# Editing a helical minibinder against ProX

The starting design is a 93-residue minibinder that sits with its first three helices against the target, the prolyl-tRNA deacylase ProX from Megamonas. All structures and binding effects described here are computed, not measured.

Target sequence: MNKAEILQYLTDKHINFIKYEHAPIFSVEEGDKSDLPNHDKVIRNLFLCDAKKKNYYLVSLFVHKQINLKELSAKIPSKRLSFAKQDAMEQMLEVKPGSVTPLAILNNKDKNILMIFDSELQNQTIGMHPMENTATVFMKFEDLYNLLLPHGNEIRILDL

Starting binder: SRREARREKFLMEVRPAFAGNEELQERDAKHPKLIGEISRLVLEGFGGASEDPAEVRAARARLRELAKDPEARRMIRVFRRVLRRTRREFLAR

Predicted starting complex, target first:
Amino acid sequence: MNKAEILQYLTDKHINFIKYEHAPIFSVEEGDKSDLPNHDKVIRNLFLCDAKKKNYYLVSLFVHKQINLKELSAKIPSKRLSFAKQDAMEQMLEVKPGSVTPLAILNNKDKNILMIFDSELQNQTIGMHPMENTATVFMKFEDLYNLLLPHGNEIRILDL
Amino acid sequence: SRREARREKFLMEVRPAFAGNEELQERDAKHPKLIGEISRLVLEGFGGASEDPAEVRAARARLRELAKDPEARRMIRVFRRVLRRTRREFLAR
Repeated sequence: MNKAEILQYLTDKHINFIKYEHAPIFSVEEGDKSDLPNHDKVIRNLFLCDAKKKNYYLVSLFVHKQINLKELSAKIPSKRLSFAKQDAMEQMLEVKPGSVTPLAILNNKDKNILMIFDSELQNQTIGMHPMENTATVFMKFEDLYNLLLPHGNEIRILDL
Repeated sequence: SRREARREKFLMEVRPAFAGNEELQERDAKHPKLIGEISRLVLEGFGGASEDPAEVRAARARLRELAKDPEARRMIRVFRRVLRRTRREFLAR
């Protein structure tokens, strides 16, 4: 599912969202300097694995929030975490670096990625990329959660 | 111009290369604002994002100031390594 397909899917599922098109955003600073409104409500997404590459995690939190992987591994819990390789990202999520999004879980055929959302996202309208970092869509977290839940990946909400 | 277009093409290749580097991703998780600032300064000071000599000098001076902190110094070294590799690959084509 690409950018056009996910946008149509959101429409077909009657998700209320607002879309902004923009130049590619590759960092928090670039987003902060862009014309994108409400960048403080955009999320960033960490695609992680354990040392043996047996377990994969997709972790979503607000772009300005700081996290370190040691603290995160204690909260899941997991073995030591590292960022998943670009090849795994493209194979499992079908997105490129800079474009990771929770919507990409719909491309995960094996359902083998644990989704983790920061509890701060609850009751918020949050921004995310629709498979490409040239756009941002804003929707209620609960609409995102309910959209993704039937896909079959385990989803957790944790205090990050 | 053709030179300007080629410079823009190079910059459009280096930014995804920064985003895809696992060492930079780990540091970005911990320090998202600092990583963004260093990325911009490396591109301005060494990557050709600015052709104004005063802006280039200012970016390099800011990087030297940031490099007083060991964590920032490591980030700068990684960004510059990725930049140099991407330039080599770009020029080889």

On helix 1, binder Arg15 and Pro16 lie against target Phe26, and Arg15 forms a salt bridge with target Glu30. Helix 2 runs across target Phe83, then hydrogen-bonds through its backbone to target Arg44 and Ile67. On helix 3, binder Pro32 rests against target Val28 and Arg44, while binder Arg40 pairs with target Glu29.

Each candidate is made from, and compared with, the best design so far, called the template.

## 1. G20I/E26D/E37Y

With G20I/E26D/E37Y, computed binding goes down. In the template, binder Gly20 grazes target Pro97, binder Glu26 lies against target Phe83, and the backbone of binder Glu37 hydrogen-bonds to target Glu29. The candidate cannot be placed reliably on the target, and no single edit can be blamed.

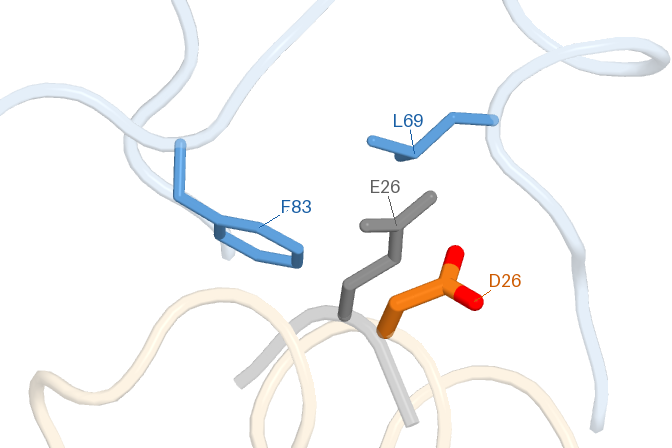
E26D beside target Leu69 and Phe83, with the old side chain gray, the new one orange and target residues blue. These views use one predicted model apiece and draw its polar contacts as dashes; only those that persist from model to model count as bonds in the text.

## 2. R27Y

R27Y is predicted to bind more tightly and becomes the template. Neither arginine nor tyrosine at this helix 2 position keeps contact with the target, although binder Pro32 gains a contact with target Gln66. The benefit may be indirect, perhaps through how helices 2 and 3 settle together.

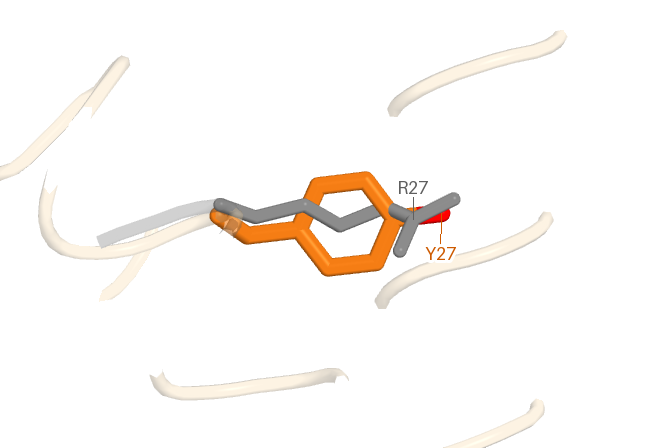
R27Y, with no target residue near enough to draw.

## 3. P32M

P32M is a poorer predicted binder. The proline nestles among target Val28, Arg44 and Gln66, whereas the methionine version has no dependable pose. Proline's compact ring and constrained backbone probably suit this spot early in helix 3 better than a long, flexible side chain.

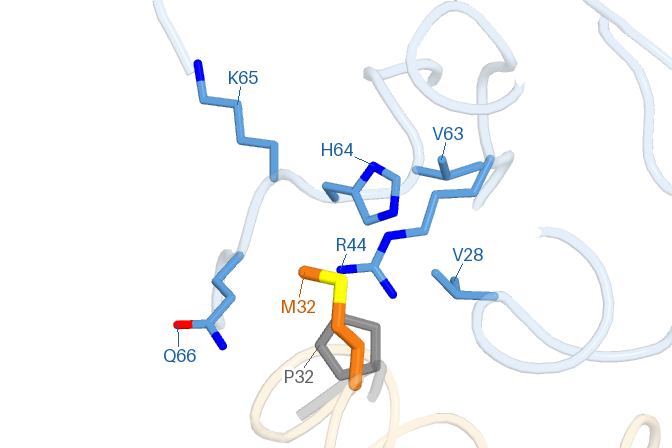
P32M among target Val28, Arg44 and Val63 to Gln66.

## 4. P16V/E22Q/E37D

Computed binding goes down sharply with P16V/E22Q/E37D. The edits touch all three contacting helices, where the original residues meet target Phe26, Phe83 and Glu29, respectively. Without a trustworthy pose for the candidate, the loss cannot be traced to any one site.

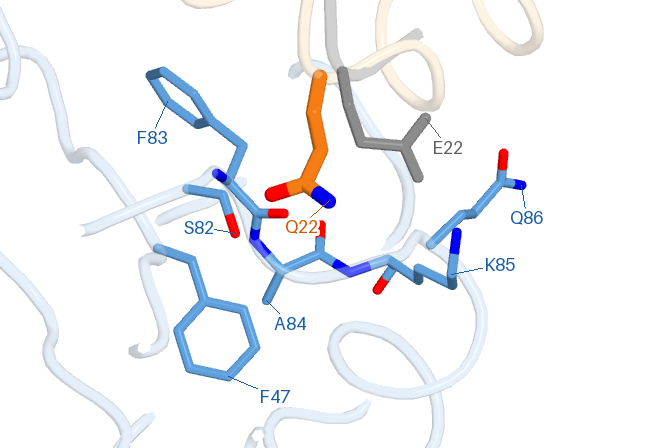
E22Q, overlaid on the template's pose, near target Phe47 and Ser82 to Gln86.

## 5. E26D

On its own, E26D is expected to reduce affinity. Binder Glu26 reaches both Leu69 and Phe83 of the target, but aspartate, a methylene shorter, keeps only Phe83. The backbone hydrogen bond between binder Lys30 and target Ile67 also disappears. Since the charge is unchanged, reach seems to be what matters.

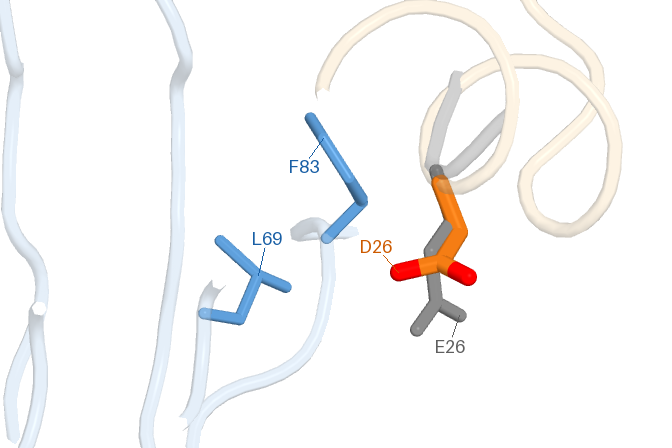
E26D with target Leu69 and Phe83.

## 6. R15F/P16L/G36N

R15F/P16L/G36N is predicted to bind more weakly. In the template, binder Arg15 bonds to the target at Glu30 and the Pro24 backbone, and shares target Phe26 with binder Pro16. Binder Gly36 skims target Ser27 and Glu29.

The candidate docks differently. Its Phe15 meets target Asn16, Phe17, Ile18 and Phe138, its Leu16 meets target Pro37, Asn38 and Phe138, and its Asn36 hydrogen-bonds to target Lys140. Losing arginine's polar contacts may release the original pose, though that edit is not isolated.

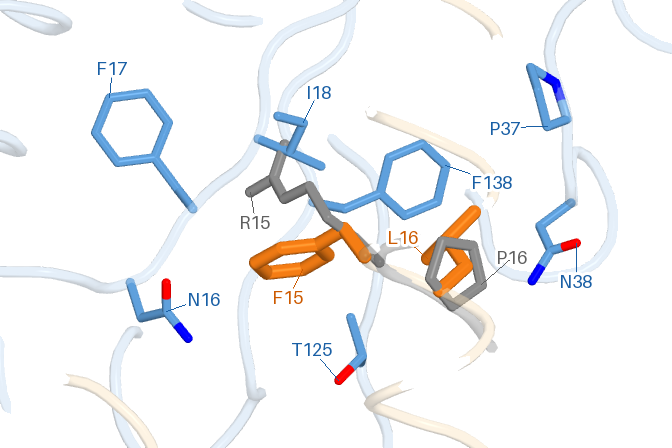
R15F/P16L, with the template overlaid on the candidate's pose, near target Asn16, Phe17, Ile18, Pro37, Asn38 and Phe138.

## 7. E44I

E44I leaves computed binding about the same, and the template stays. This helix 3 position makes no lasting target contact with either side chain, which may be why trading a charge for a hydrophobic group matters so little.

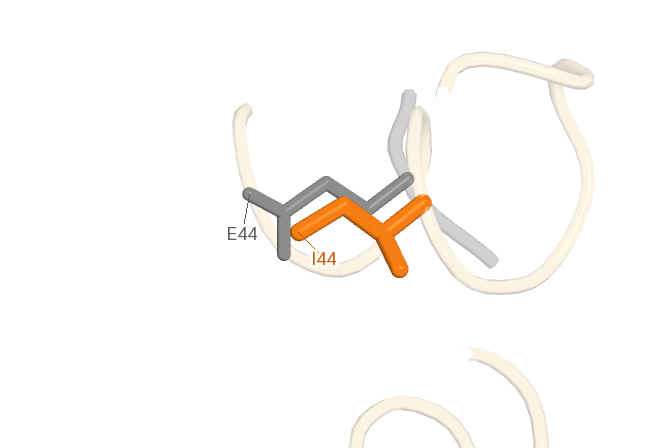
E44I, with no target residue in drawing range.

## 8. Q25K

Q25K is expected to be a much weaker binder. Gln25, on binder helix 2, lies against target Phe83, and with lysine no convincing pose emerges. A neutral amide is plausibly easier to bury against this surface than a charged amine that must shed its water.

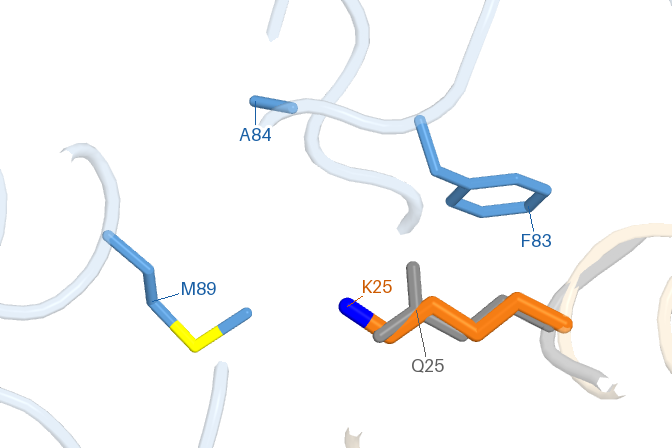
Q25K near target Phe83, Ala84 and Met89.

## 9. A19Q/E23D/A29D

A19Q/E23D/A29D makes a far poorer predicted binder. In the template, binder Ala19 fits against target Phe26 and Pro97, while binder Glu23 has no steady target partner. Binder Ala29 touches target Leu46, and its backbone bonds to target Arg44 and Ile67. The candidate has no reliable placement. A carboxylate could be costly in Ala29's close quarters, but the other edits may contribute too.

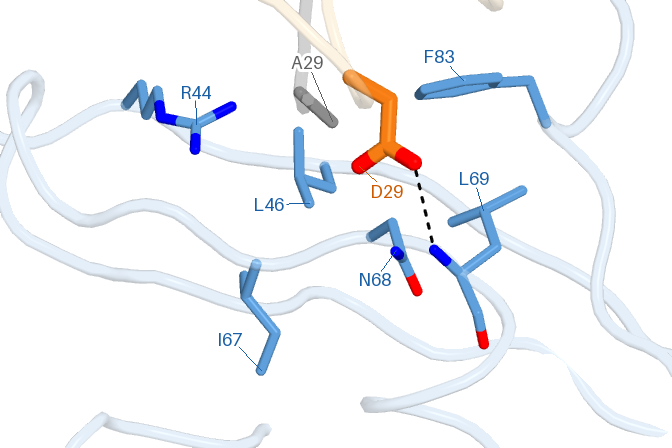
A29D among target Arg44, Leu46, Ile67, Asn68, Leu69 and Phe83.

## 10. P16E

Computed binding goes up with P16E, which joins R27Y in the template. Glutamate keeps the contact with target Phe26, and binder Met12 now reaches that ring as well. Removing a proline may let helix 1 settle more comfortably there. No new salt bridge appears to explain the gain.

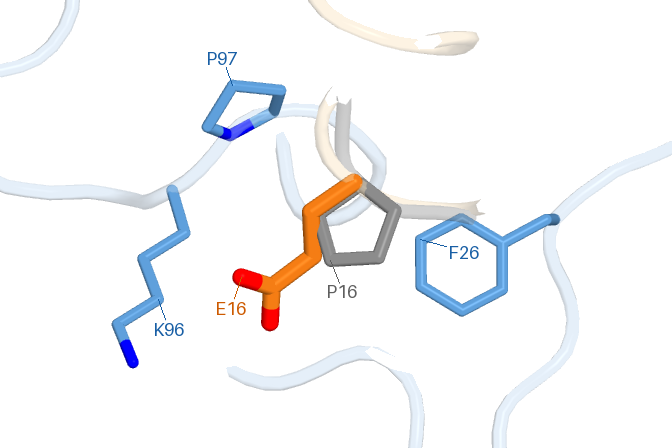
P16E near target Phe26, Lys96 and Pro97.

## 11. D28L

D28L is expected to reduce affinity greatly. Asp28, on binder helix 2, holds target Arg44 through a salt bridge and a backbone hydrogen bond. The leucine version cannot be docked with confidence, suggesting that a branched, wholly nonpolar side chain is a poor neighbour for this arginine.

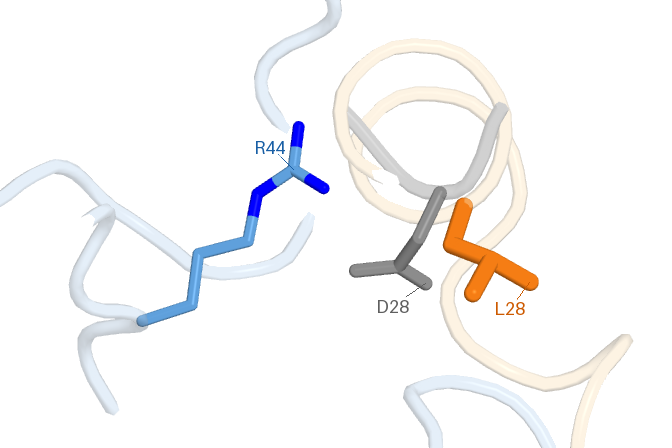
D28L, overlaid on the template's pose, beside target Arg44.

## 12. K30G

Predicted binding is essentially unchanged by K30G, which is not kept. Glycine preserves the backbone hydrogen bond to target Ile67, although binder Ala29 loses touch with target Leu46. Binder position 30 appears to work mainly through its main chain.

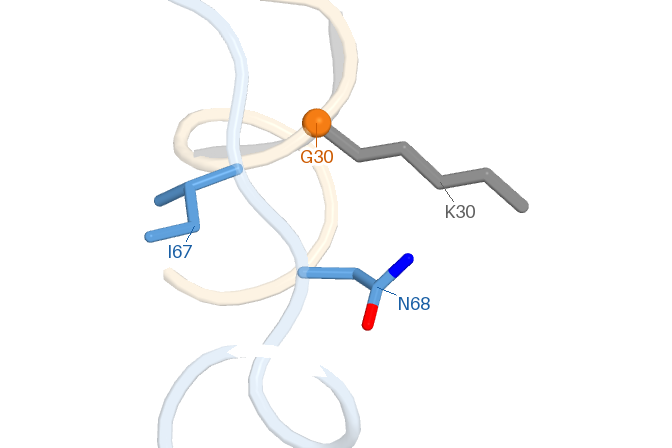
K30G beside target Ile67 and Asn68.

## 13. D28E/K30R/I35S

D28E/K30R/I35S is expected to be a stronger binder, and all three edits enter the template. Binder Arg30 keeps the backbone bond to target Ile67 and adds contact with target Asn68. Binder Glu28 gives up aspartate's bonds to target Arg44, only brushing that residue and target Phe26 and Ser27. Binder position 35 has no steady target contact either way, and binder Glu37 loses its backbone bond to target Glu29.

These mixed changes do not clearly explain the gain, and no edit can take sole credit. They do suggest that the salt bridge to target Arg44 is dispensable in this combination.

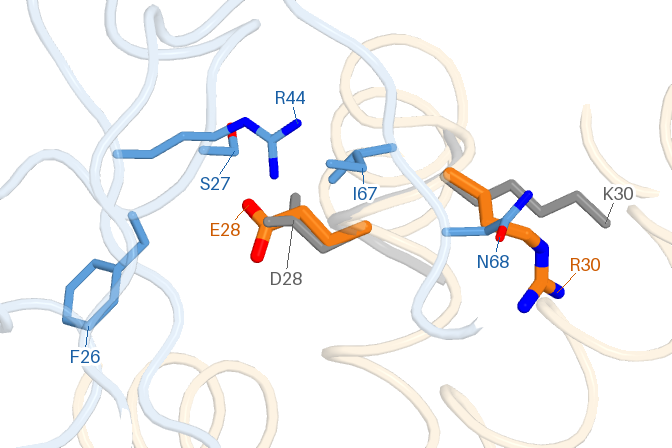
D28E/K30R with target Phe26, Ser27, Arg44, Ile67 and Asn68.

## 14. A19L/E22L/E28Y

A19L/E22L/E28Y is predicted to bind more weakly. Binder Leu19 keeps alanine's contacts with target Phe26 and Pro97, and binder Tyr28 regains a backbone bond to target Arg44. Binder Leu22 lies against target Phe83 and Lys85 but cannot make glutamate's salt bridge to the lysine. Binder Met12 and Arg15 also let go of target Pro24. The lost contacts may outweigh anything the bulkier side chains offer.

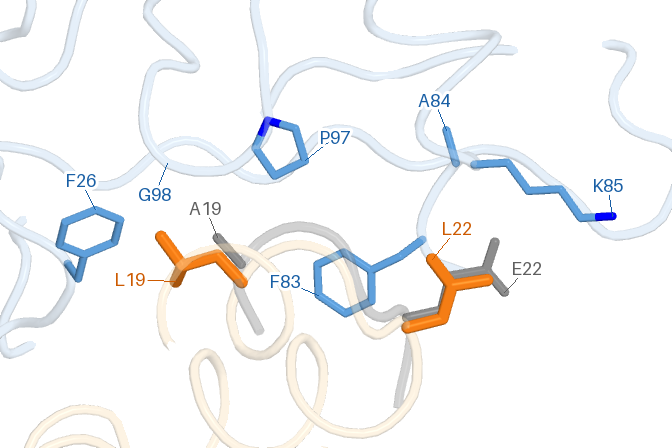
A19L/E22L near target Phe26, Phe83, Lys85 and Pro97.

## 15. V14A

With V14A, computed binding holds roughly level, so the template stands. Neither side chain at this helix 1 position engages the target steadily. Binder Ala29 loses its backbone bond to target Arg44, apparently at little cost.

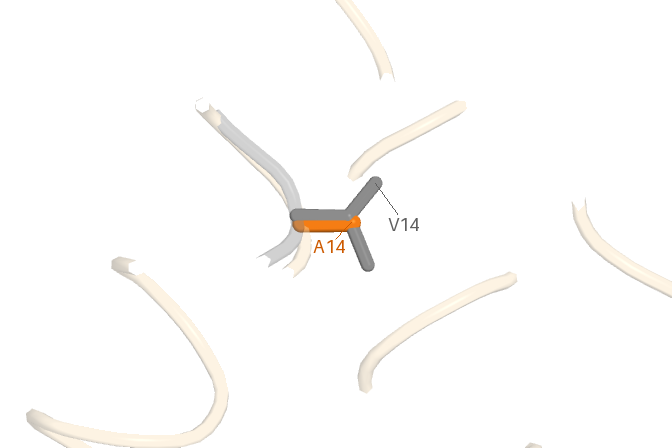
V14A, with no target residue close enough to show.

## 16. L91R

L91R has little effect on predicted affinity and is not carried forward. The position lies on helix 5 and makes no persistent target contact as leucine or arginine, consistent with its tolerance of a new charge.

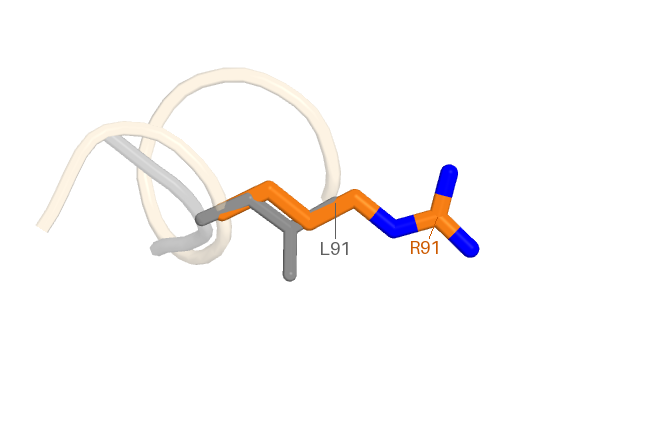
L91R, with no target residue near enough to appear.

## The final design

The best design comes from candidate 13 and carries P16E/R27Y/D28E/K30R/I35S. It is predicted to bind far more tightly than the start, with a confidently modelled interface.

Final binder: SRREARREKFLMEVREAFAGNEELQEYEARHPKLSGEISRLVLEGFGGASEDPAEVRAARARLRELAKDPEARRMIRVFRRVLRRTRREFLAR

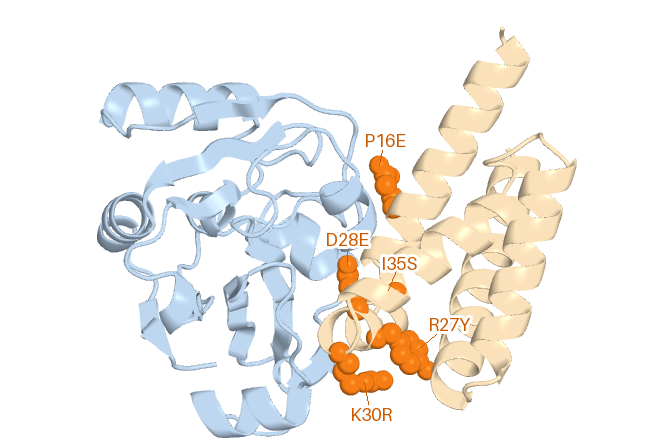
The final complex, with the target pale blue, the binder pale orange and side chains that differ from the start as orange spheres.

## What this target wants

The predictions favor a binder that covers two aromatic residues of the target, Phe26 and Phe83. Binder Met12, Arg15, Glu16 and Ala19 surround the first, with glutamate preferred to proline at position 16. Binder Glu22, Gln25 and Glu26 cover the second, with a neutral amide preferred to lysine at 25 and glutamate's reach preferred to aspartate's at 26. Salt bridges accompany this packing, from binder Arg15, Glu22 and Arg40 to target Glu30, Lys85 and Glu29, respectively.

Where helix 2 gives way to helix 3, the favored binder has a small Ala29 and a more permissive position 30, both bonded backbone to backbone with target Ile67, followed by a compact Pro32. Acidic residues are accepted at binder position 28, beside target Arg44, and tyrosine at 27 seems to help indirectly.

The clearest things to avoid in the binder are lysine at 25 and leucine at 28, followed by aspartate at 26 and methionine at 32. Making binder Arg15 or Glu22 hydrophobic, or putting a charge at position 29, also looks risky, though that evidence comes only from combined edits.